Interviewer: How does a nanobody grip a stretch of beta strands where exposed backbone and charged side chains lie beside a small nonpolar patch? That is the problem at this site on a cohesin domain-containing protein.

The target sequence is: MKKIILLFAFTLLLFHSFTLNQALAKKKIIRRSGSGVVSTGTRLVIKPRLRSDRRALIVNFSNLGVVSSFSYELNYDSNGIPQGVAGTVTPKGEGNTQRELLFGTCSRNVCRYHTGISGMKFVVTSTLKSGLRVRKTFRVRV

The starting nanobody is: EVQLVESGGGLVQAGGSLRLSCVASGITISDRDLAWYRQPPGNERDWVATIRGSKAYYADSVKGRFTVSRDNAKNTLYLQMNSLEPEDTATYYCWDWDLHIWGQGTLVTVSS

Structure prediction before any mutation:
Amino acid sequence: MKKIILLFAFTLLLFHSFTLNQALAKKKIIRRSGSGVVSTGTRLVIKPRLRSDRRALIVNFSNLGVVSSFSYELNYDSNGIPQGVAGTVTPKGEGNTQRELLFGTCSRNVCRYHTGISGMKFVVTSTLKSGLRVRKTFRVRV
Amino acid sequence: EVQLVESGGGLVQAGGSLRLSCVASGITISDRDLAWYRQPPGNERDWVATIRGSKAYYADSVKGRFTVSRDNAKNTLYLQMNSLEPEDTATYYCWDWDLHIWGQGTLVTVSS
């Protein structure tokens, strides 16, 4: 049933883009960067929240000056089928950044959302400039 | 120390095939939930396939073309990729669900 809905939306996108046979890619990064944030802590600050329609996880990262890099993983089941996306950030001077992680796929302006979501985990692994590696896990109820 | 090492990537023409390998050390893969992800240039790592017990699961974009399997005797996870398309161009990563451990990745380039 859910795969039928996903295929229907995907088919509509193919009608408008015959020359672009792209694999379904999650195009869900809205990047916001702030300049010069004065850090008072020793760790990357991670603030995940559900988008108002409960179809995405919006994650604000701040205190970026303390890390050389960090990576994130979002994993869940949709009606028993595993789903996931991951990324890596190497800060280039920005003090904060944001990611919007869709529970689904988008192509151009058409999105298909996963349903029956369970077991959602958001995991962030940081490498501090000190060399220390730190992992934080967030369990998200959708 | 636990490691996952991917290999088998390369340059291939559209319509071609490749078999990727992920050799595990420091753990036994036979009962683990393992996955393949791929990172297209300039994008996030997207889920491709998972093996969970004897069951295999696939992203819609690769169903019917890719097959995930494991060889417990060789402690190796495989991804057989057939009917490759330029959109399959990415760095492919092996991943362990419980340990949150990634390999270094292996690059697959599909030319038209």
């Amino acid at each position: 049933m859910k795969k039928i809905i996903l295929l229907f939306a995907f088919t509509l996108l193919l009608f408008h883009s015959f020359t672009l046979n792209q694999a379904l890619a999650k195009k869900k990064i809205i990047r916001r960067s702030g300049s010069g944030v004065v850090s008072t802590g020793t760790r990357l600050v991670i603030k995940p929240r559900l988008r108002s329609d409960r179809r995405a996880l919006i994650v604000n990262f701040s205190n970026l000056g303390v890390v050389s890099s960090f990576s994130y993983e979002l994993n869940y089941d949709s009606n028993g089928i595993p789903q996931g996306v991951a990324g890596t950030v190497t800060p280039k001077g920005e003090g904060n950044t944001q990611r919007e992680l869709l529970f689904g796929t988008c192509s151009r302006n058409v999105c298909r959302y996963h349903t029956g979501i369970s077991g959602m985990k958001f995991v962030v692994t940081s490498t501090l400039k000190s060399g220390l590696r730190v992992r934080k896990t967030f369990r998200v109820r959708v | 120390e636990v490691q996952l090492v991917e290999s088998g990537g390369g340059l291939v023409q559209a319509g071609g095939s490749l078999r990727l390998s992920c050799v595990a050390s420091g753990i036994t893969i036979s009962d683990r939930d393992l996955a393949w992800y791929r990172q297209p240039p300039g994008n996030e790592r997207d889920w491709v396939a998972t093996i969970r017990g004897s069951k295999a699961y696939y992203a819609d974009s690769v169903k019917g073309r890719f097959t995930v399997s494991r060889d417990n005797a060789k402690n190796t996870l495989y991804l057989q990729m057939n009917s490759l398309e330029p959109e399959d161009t990415a760095t492919y990563y092996c991943w362990d669900w419980d340990l949150h451990i990634w390999g270094q990745g292996t690059l697959v380039t599909v030319s038209s």

Designer: The structures and outcomes here all reflect a model's prediction of the interface, and none is a measurement. Numbering runs sequentially along each chain, without an antibody scheme. The binder's framework residues Arg45 and Trp47 make backbone hydrogen bonds with target Ala86 and Gly84. Its CDR2 loop meets target Asp77, Ile81 and Pro82, while CDR3 reaches target Glu73, Asn75, Lys121 and Arg135.

Interviewer: What happens with p.Tyr57Lys in CDR2 and p.Trp97Gly in CDR3?

Designer: Predicted affinity falls sharply. In the starting binder, Tyr57 rests against target Ile81 and Pro82, and Trp97 against target Asn75. With both rings gone, the model cannot place the nanobody reliably. A charged lysine probably suits the nonpolar patch poorly, but either edit could be responsible.

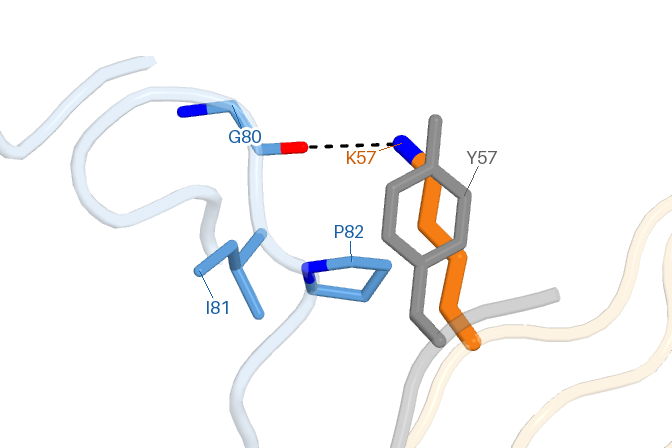
The p.Tyr57Lys edit, with the old side chain gray, the new one orange, and target Gly80, Ile81 and Pro82 blue. Here and below, any dashes link polar atoms that lie close in one sampled model; the text goes by what most predictions agree on, which may be fewer bonds.

Interviewer: And p.Thr50Gly in CDR2 with p.His100Asn in CDR3?

Designer: This variant is predicted to bind far worse than the start. Binder Thr50 originally touches target Pro82, and His100 hydrogen-bonds to target Glu73 and Lys121. Glycine has no side chain and asparagine has less reach, so both sets of contacts may suffer, though no dependable pose emerges to show it.

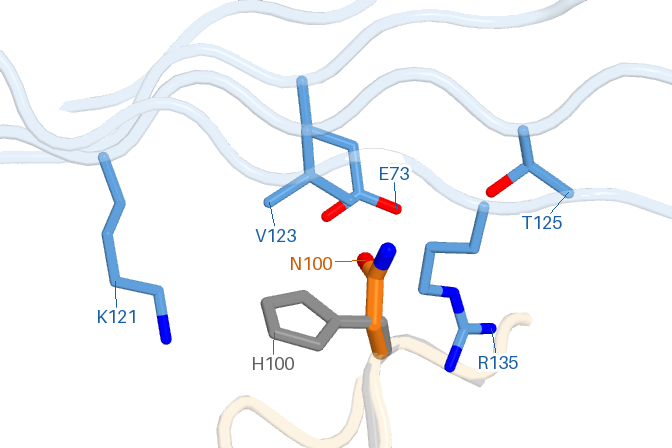
The p.His100Asn edit, overlaid on the earlier pose, with target Glu73, Lys121, Val123 and Arg135.

Interviewer: What about p.Trp97Thr and p.Leu99Tyr, both in CDR3?

Designer: Predicted affinity rises, making this the current lead. Binder Thr97 gives up tryptophan's contact with target Asn75, and Tyr99 only grazes target Arg135, where Leu99 made a backbone hydrogen bond. The nanobody shifts, however: its Trp47 now meets target Ile81, and its His100 leans on target Arg135 while losing the bond to Lys121. That repositioning may outweigh the losses, since the edited residues' own contacts do not explain the gain.

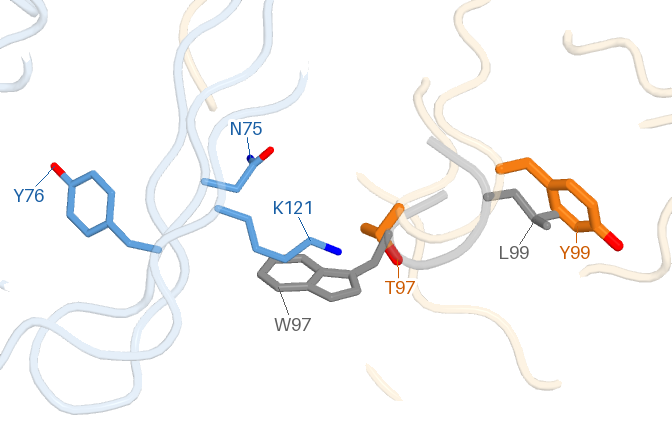
The p.Trp97Thr and p.Leu99Tyr edits, with target Asn75, Tyr76 and Lys121.

Interviewer: On that lead, what do p.Lys55Arg in CDR2 and p.Thr97Arg do?

Designer: They are predicted to boost binding, and both carry forward. Neither position holds a consistent contact with the target, before or after. The pose moves, but no direct interaction accounts for the improvement.

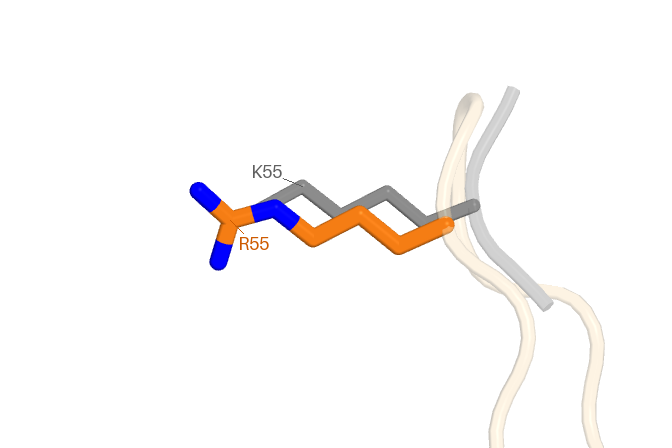
The p.Lys55Arg edit, with no target residue near enough to draw.

Interviewer: How does p.Thr50Ile fare with p.Tyr57Gln?

Designer: It underperforms the current lead badly in silico, and its placement is uncertain. The lead's Thr50 and Tyr57 both touch target Pro82. Isoleucine adds bulk there, while glutamine replaces a broad ring with a flexible polar chain, so either could spoil the fit.

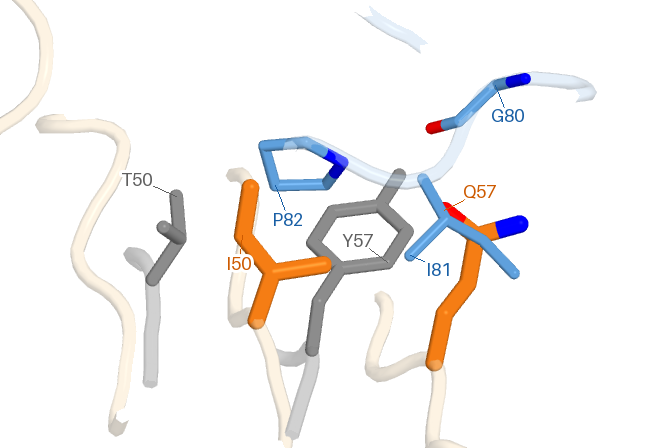
The p.Tyr57Gln and p.Thr50Ile edits, with target Gly80, Ile81 and Pro82.

Interviewer: Suppose p.Thr50Met comes with p.Trp95His, in CDR3?

Designer: Predicted affinity is lower. Binder Met50 keeps target Pro82 and reaches Gln83. His95 preserves tryptophan's hydrogen bond to target Glu73 but loses its packing against Glu73 and Asn75. In the shifted pose, binder Arg97 gains contacts with target Asn75 and Gln83, while binder Tyr37 loses its hydrogen bond to Asn75. The new contacts apparently fail to compensate, perhaps because the smaller ring covers less of the strand.

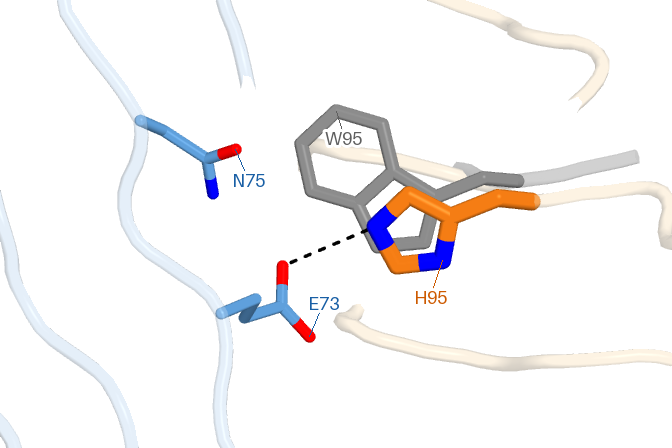
The p.Trp95His edit, with target Glu73 and Asn75.

Interviewer: What comes of p.Tyr57Ser plus p.His100Arg?

Designer: The pair is predicted to diminish binding greatly. In the current lead, His100 hydrogen-bonds to target Glu73 and lies against Val123 and Arg135. Arginine could in principle pair with the glutamate, but would bring positive charge near target Lys121 and Arg135. Serine, meanwhile, offers little to cover target Ile81 and Pro82. Without a trustworthy pose, both explanations remain inferences.

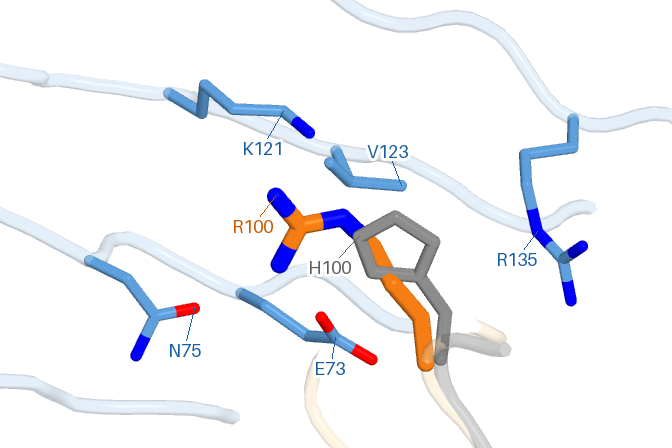
The p.His100Arg edit, overlaid on the earlier pose, with target Glu73, Lys121, Val123 and Arg135.

Interviewer: And p.Tyr57Met with p.Tyr99Asp?

Designer: Predicted affinity falls a long way. The pose shifts, yet binder Met57 still contacts target Ile81 and Pro82, and Asp99 skims target Arg135 much as tyrosine does, forming no salt bridge. These contacts leave the size of the drop unexplained.

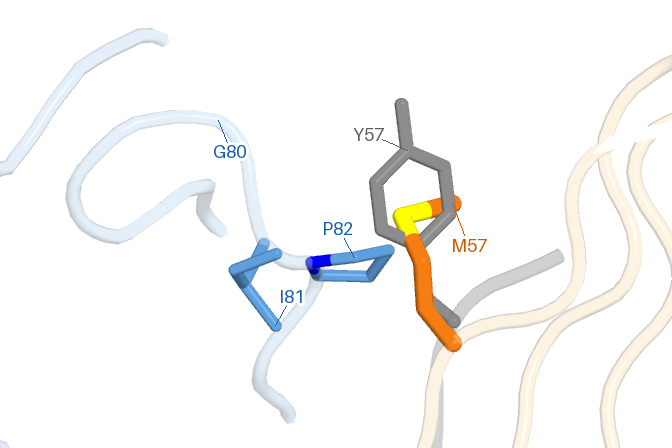
The p.Tyr57Met edit, with target Gly80, Ile81 and Pro82.

Interviewer: What is the result for p.Thr50Val and p.Tyr99Arg?

Designer: The variant is predicted to bind much worse, with no reliable arrangement on the target. Valine is about threonine's size but lacks its hydroxyl, a modest change beside target Pro82. Binder Arg99 might be repelled by target Arg135, which the tyrosine brushes, although the two effects cannot be separated.

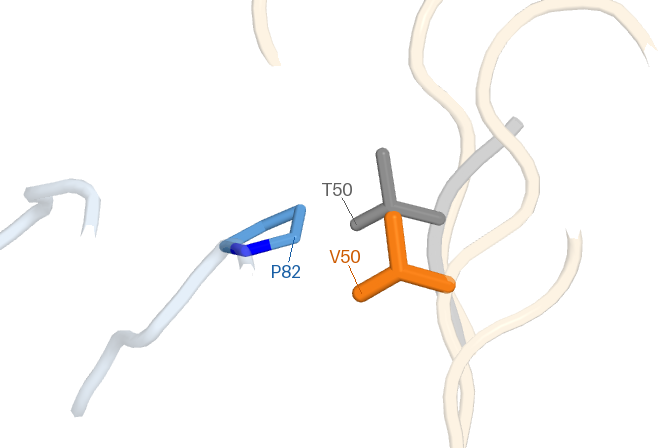
The p.Thr50Val edit, with target Pro82.

Interviewer: How about p.Thr50Pro with p.Tyr99Leu?

Designer: This outperforms the current lead in silico and replaces it. Binder Pro50 keeps the contact with target Pro82, and the restored Leu99 regains its backbone hydrogen bond to target Arg135. As the pose adjusts, binder Glu44 hydrogen-bonds to the backbone of target Lys28 and Ile29, and binder Asp46 settles against Lys28, though binder Trp47 leaves Pro82. Proline's compact, rigid ring may help seat CDR2, but the credit belongs to the pair.

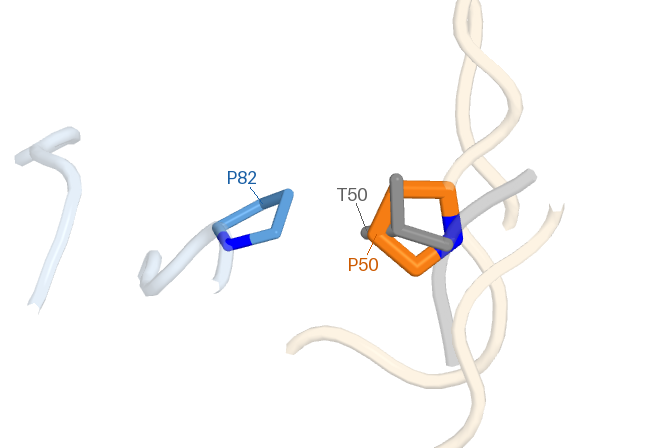
The p.Thr50Pro edit, with target Pro82.

Interviewer: From there, what do p.Arg52Lys and p.Tyr57Phe do in CDR2?

Designer: Predicted affinity is far lower. Binder Lys52 retains arginine's salt bridge to target Asp77 but loses its contact with Pro82. Binder Phe57 stays on Pro82 but no longer reaches target Ile81. Both edits are chemically conservative, which suggests that this patch needs a particular shape as well as a charge and a ring.

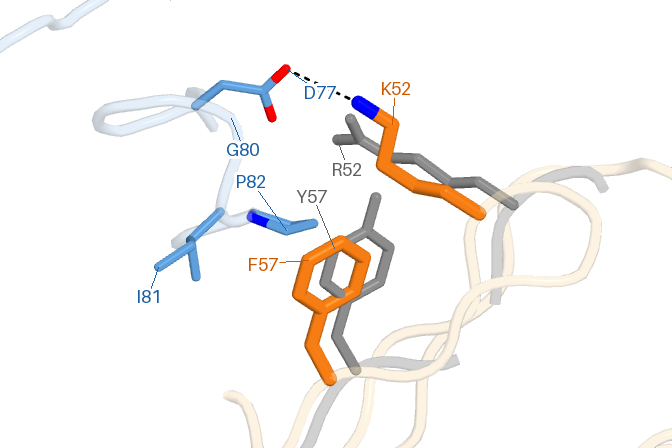
The p.Tyr57Phe and p.Arg52Lys edits, with target Asp77, Gly80, Ile81 and Pro82.

Interviewer: And p.Arg52His with p.Tyr57Ile, at the same positions?

Designer: They are predicted to diminish binding severely, leaving no credible pose. Histidine is shorter than arginine and mostly neutral, so it probably cannot sustain the salt bridge to target Asp77. Isoleucine is nonpolar but lacks the flat face that tyrosine can offer target Ile81 and Pro82.

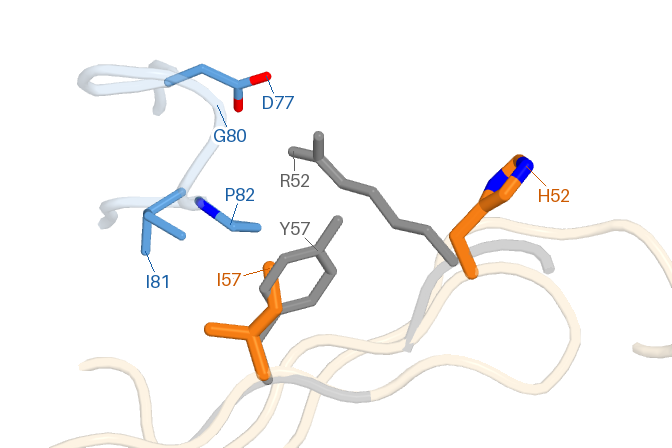
The p.Arg52His and p.Tyr57Ile edits, overlaid on the earlier pose, with target Asp77, Ile81 and Pro82.

Interviewer: What follows from p.Arg52Trp and p.His100Gln?

Designer: Predicted affinity falls steeply, and the binding geometry is unresolved. Tryptophan cannot replace arginine's positive charge opposite target Asp77. Glutamine can hydrogen-bond, but may not reproduce the way the lead's His100 ring fits against target Glu73 and Val123.

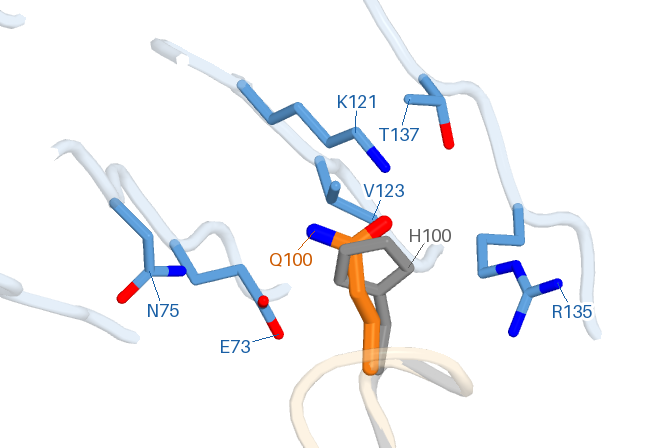
The p.His100Gln edit, overlaid on the earlier pose, with target Glu73, Asn75, Lys121, Val123 and Arg135.

Interviewer: Where does p.Tyr57Arg with p.Leu99Tyr land?

Designer: It underperforms by a wide margin in silico, and the model cannot settle on a placement. Tyrosine may cost binder Leu99's backbone bond to target Arg135, but earlier leads tolerate it. Suspicion therefore leans toward Arg57, a charge where the ring covered target Ile81 and Pro82, though this variant does not isolate it.

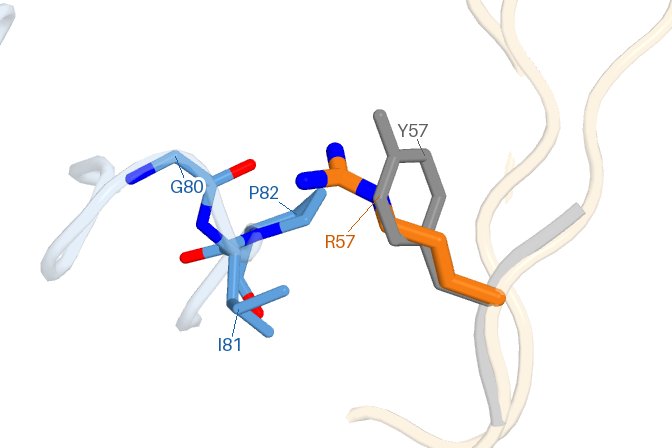
The p.Tyr57Arg edit, overlaid on the earlier pose, with target Gly80, Ile81 and Pro82.

Interviewer: What about p.Pro50Arg with p.Tyr57Gly?

Designer: That variant is predicted to bind far worse. Binder Arg50 keeps target Pro82 and adds contact with Asn75, hydrogen bonds to the backbone of Tyr76 and Gln83, and a salt bridge with Asp77. Binder Gly57, however, hardly reaches target Ile81 and Pro82. The altered pose also breaks binder Tyr37's bond to target Asn75 and brings binder Arg97 near the like-charged target Lys121. The added polar contacts seem unable to offset these costs.

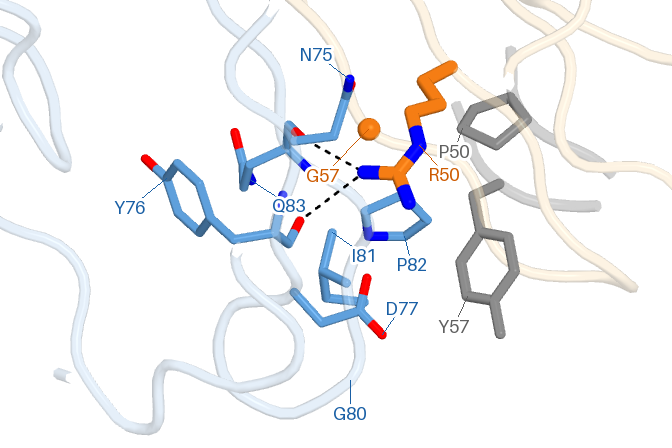
The p.Pro50Arg and p.Tyr57Gly edits, with target Asn75, Tyr76, Asp77, Ile81, Pro82 and Gln83.

Interviewer: Which design comes out best overall?

Designer: The one carrying p.Thr50Pro, p.Lys55Arg and p.Trp97Arg relative to the start, with Leu99 restored. Its predicted affinity is far higher than the starting nanobody's, and its interface is modelled with confidence.

Its sequence is: EVQLVESGGGLVQAGGSLRLSCVASGITISDRDLAWYRQPPGNERDWVAPIRGSRAYYADSVKGRFTVSRDNAKNTLYLQMNSLEPEDTATYYCWDRDLHIWGQGTLVTVSS

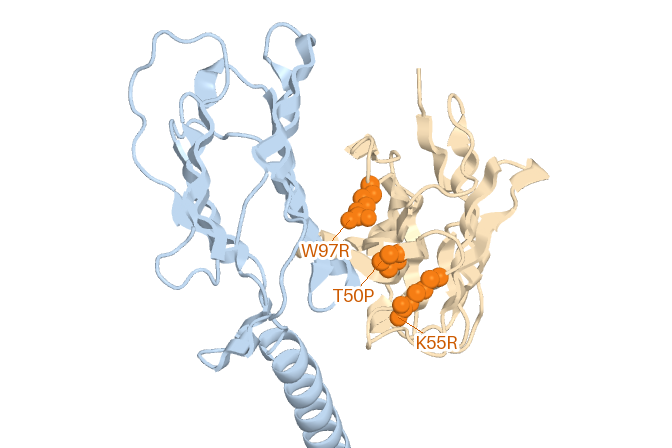
The whole final complex, with the target pale blue, the binder pale orange, and side chains that differ from the start as orange spheres.

Interviewer: So what does this target want from a binder?

Designer: The predictions favor a framework that pairs its backbone with target Gly84 and Ala86 through Trp47 and Arg45. In the best design, binder Tyr37 also bonds to target Asn75, and the acidic Glu44 and Asp46 engage target Lys28, though none of these positions is varied.

In CDR2, they favor compact proline at 50 against target Pro82, arginine at 52 to reach both Asp77 and Pro82, and tyrosine at 57 across Ile81 and Pro82. Around target Glu73, they favor rings that both pack and hydrogen-bond: binder Trp95, His100 and Trp102. Binder Leu99 adds a backbone bond to target Arg135, while arginines at 55 and 97 help as a pair without any lasting contact.

The predictions argue against replacing binder Arg52, Tyr57, Trp95 or His100, even with similar residues, and against bulk at 50 or charge at 99. Because the edits come in pairs, each warning is an inference, with the most repeated support for keeping Tyr57.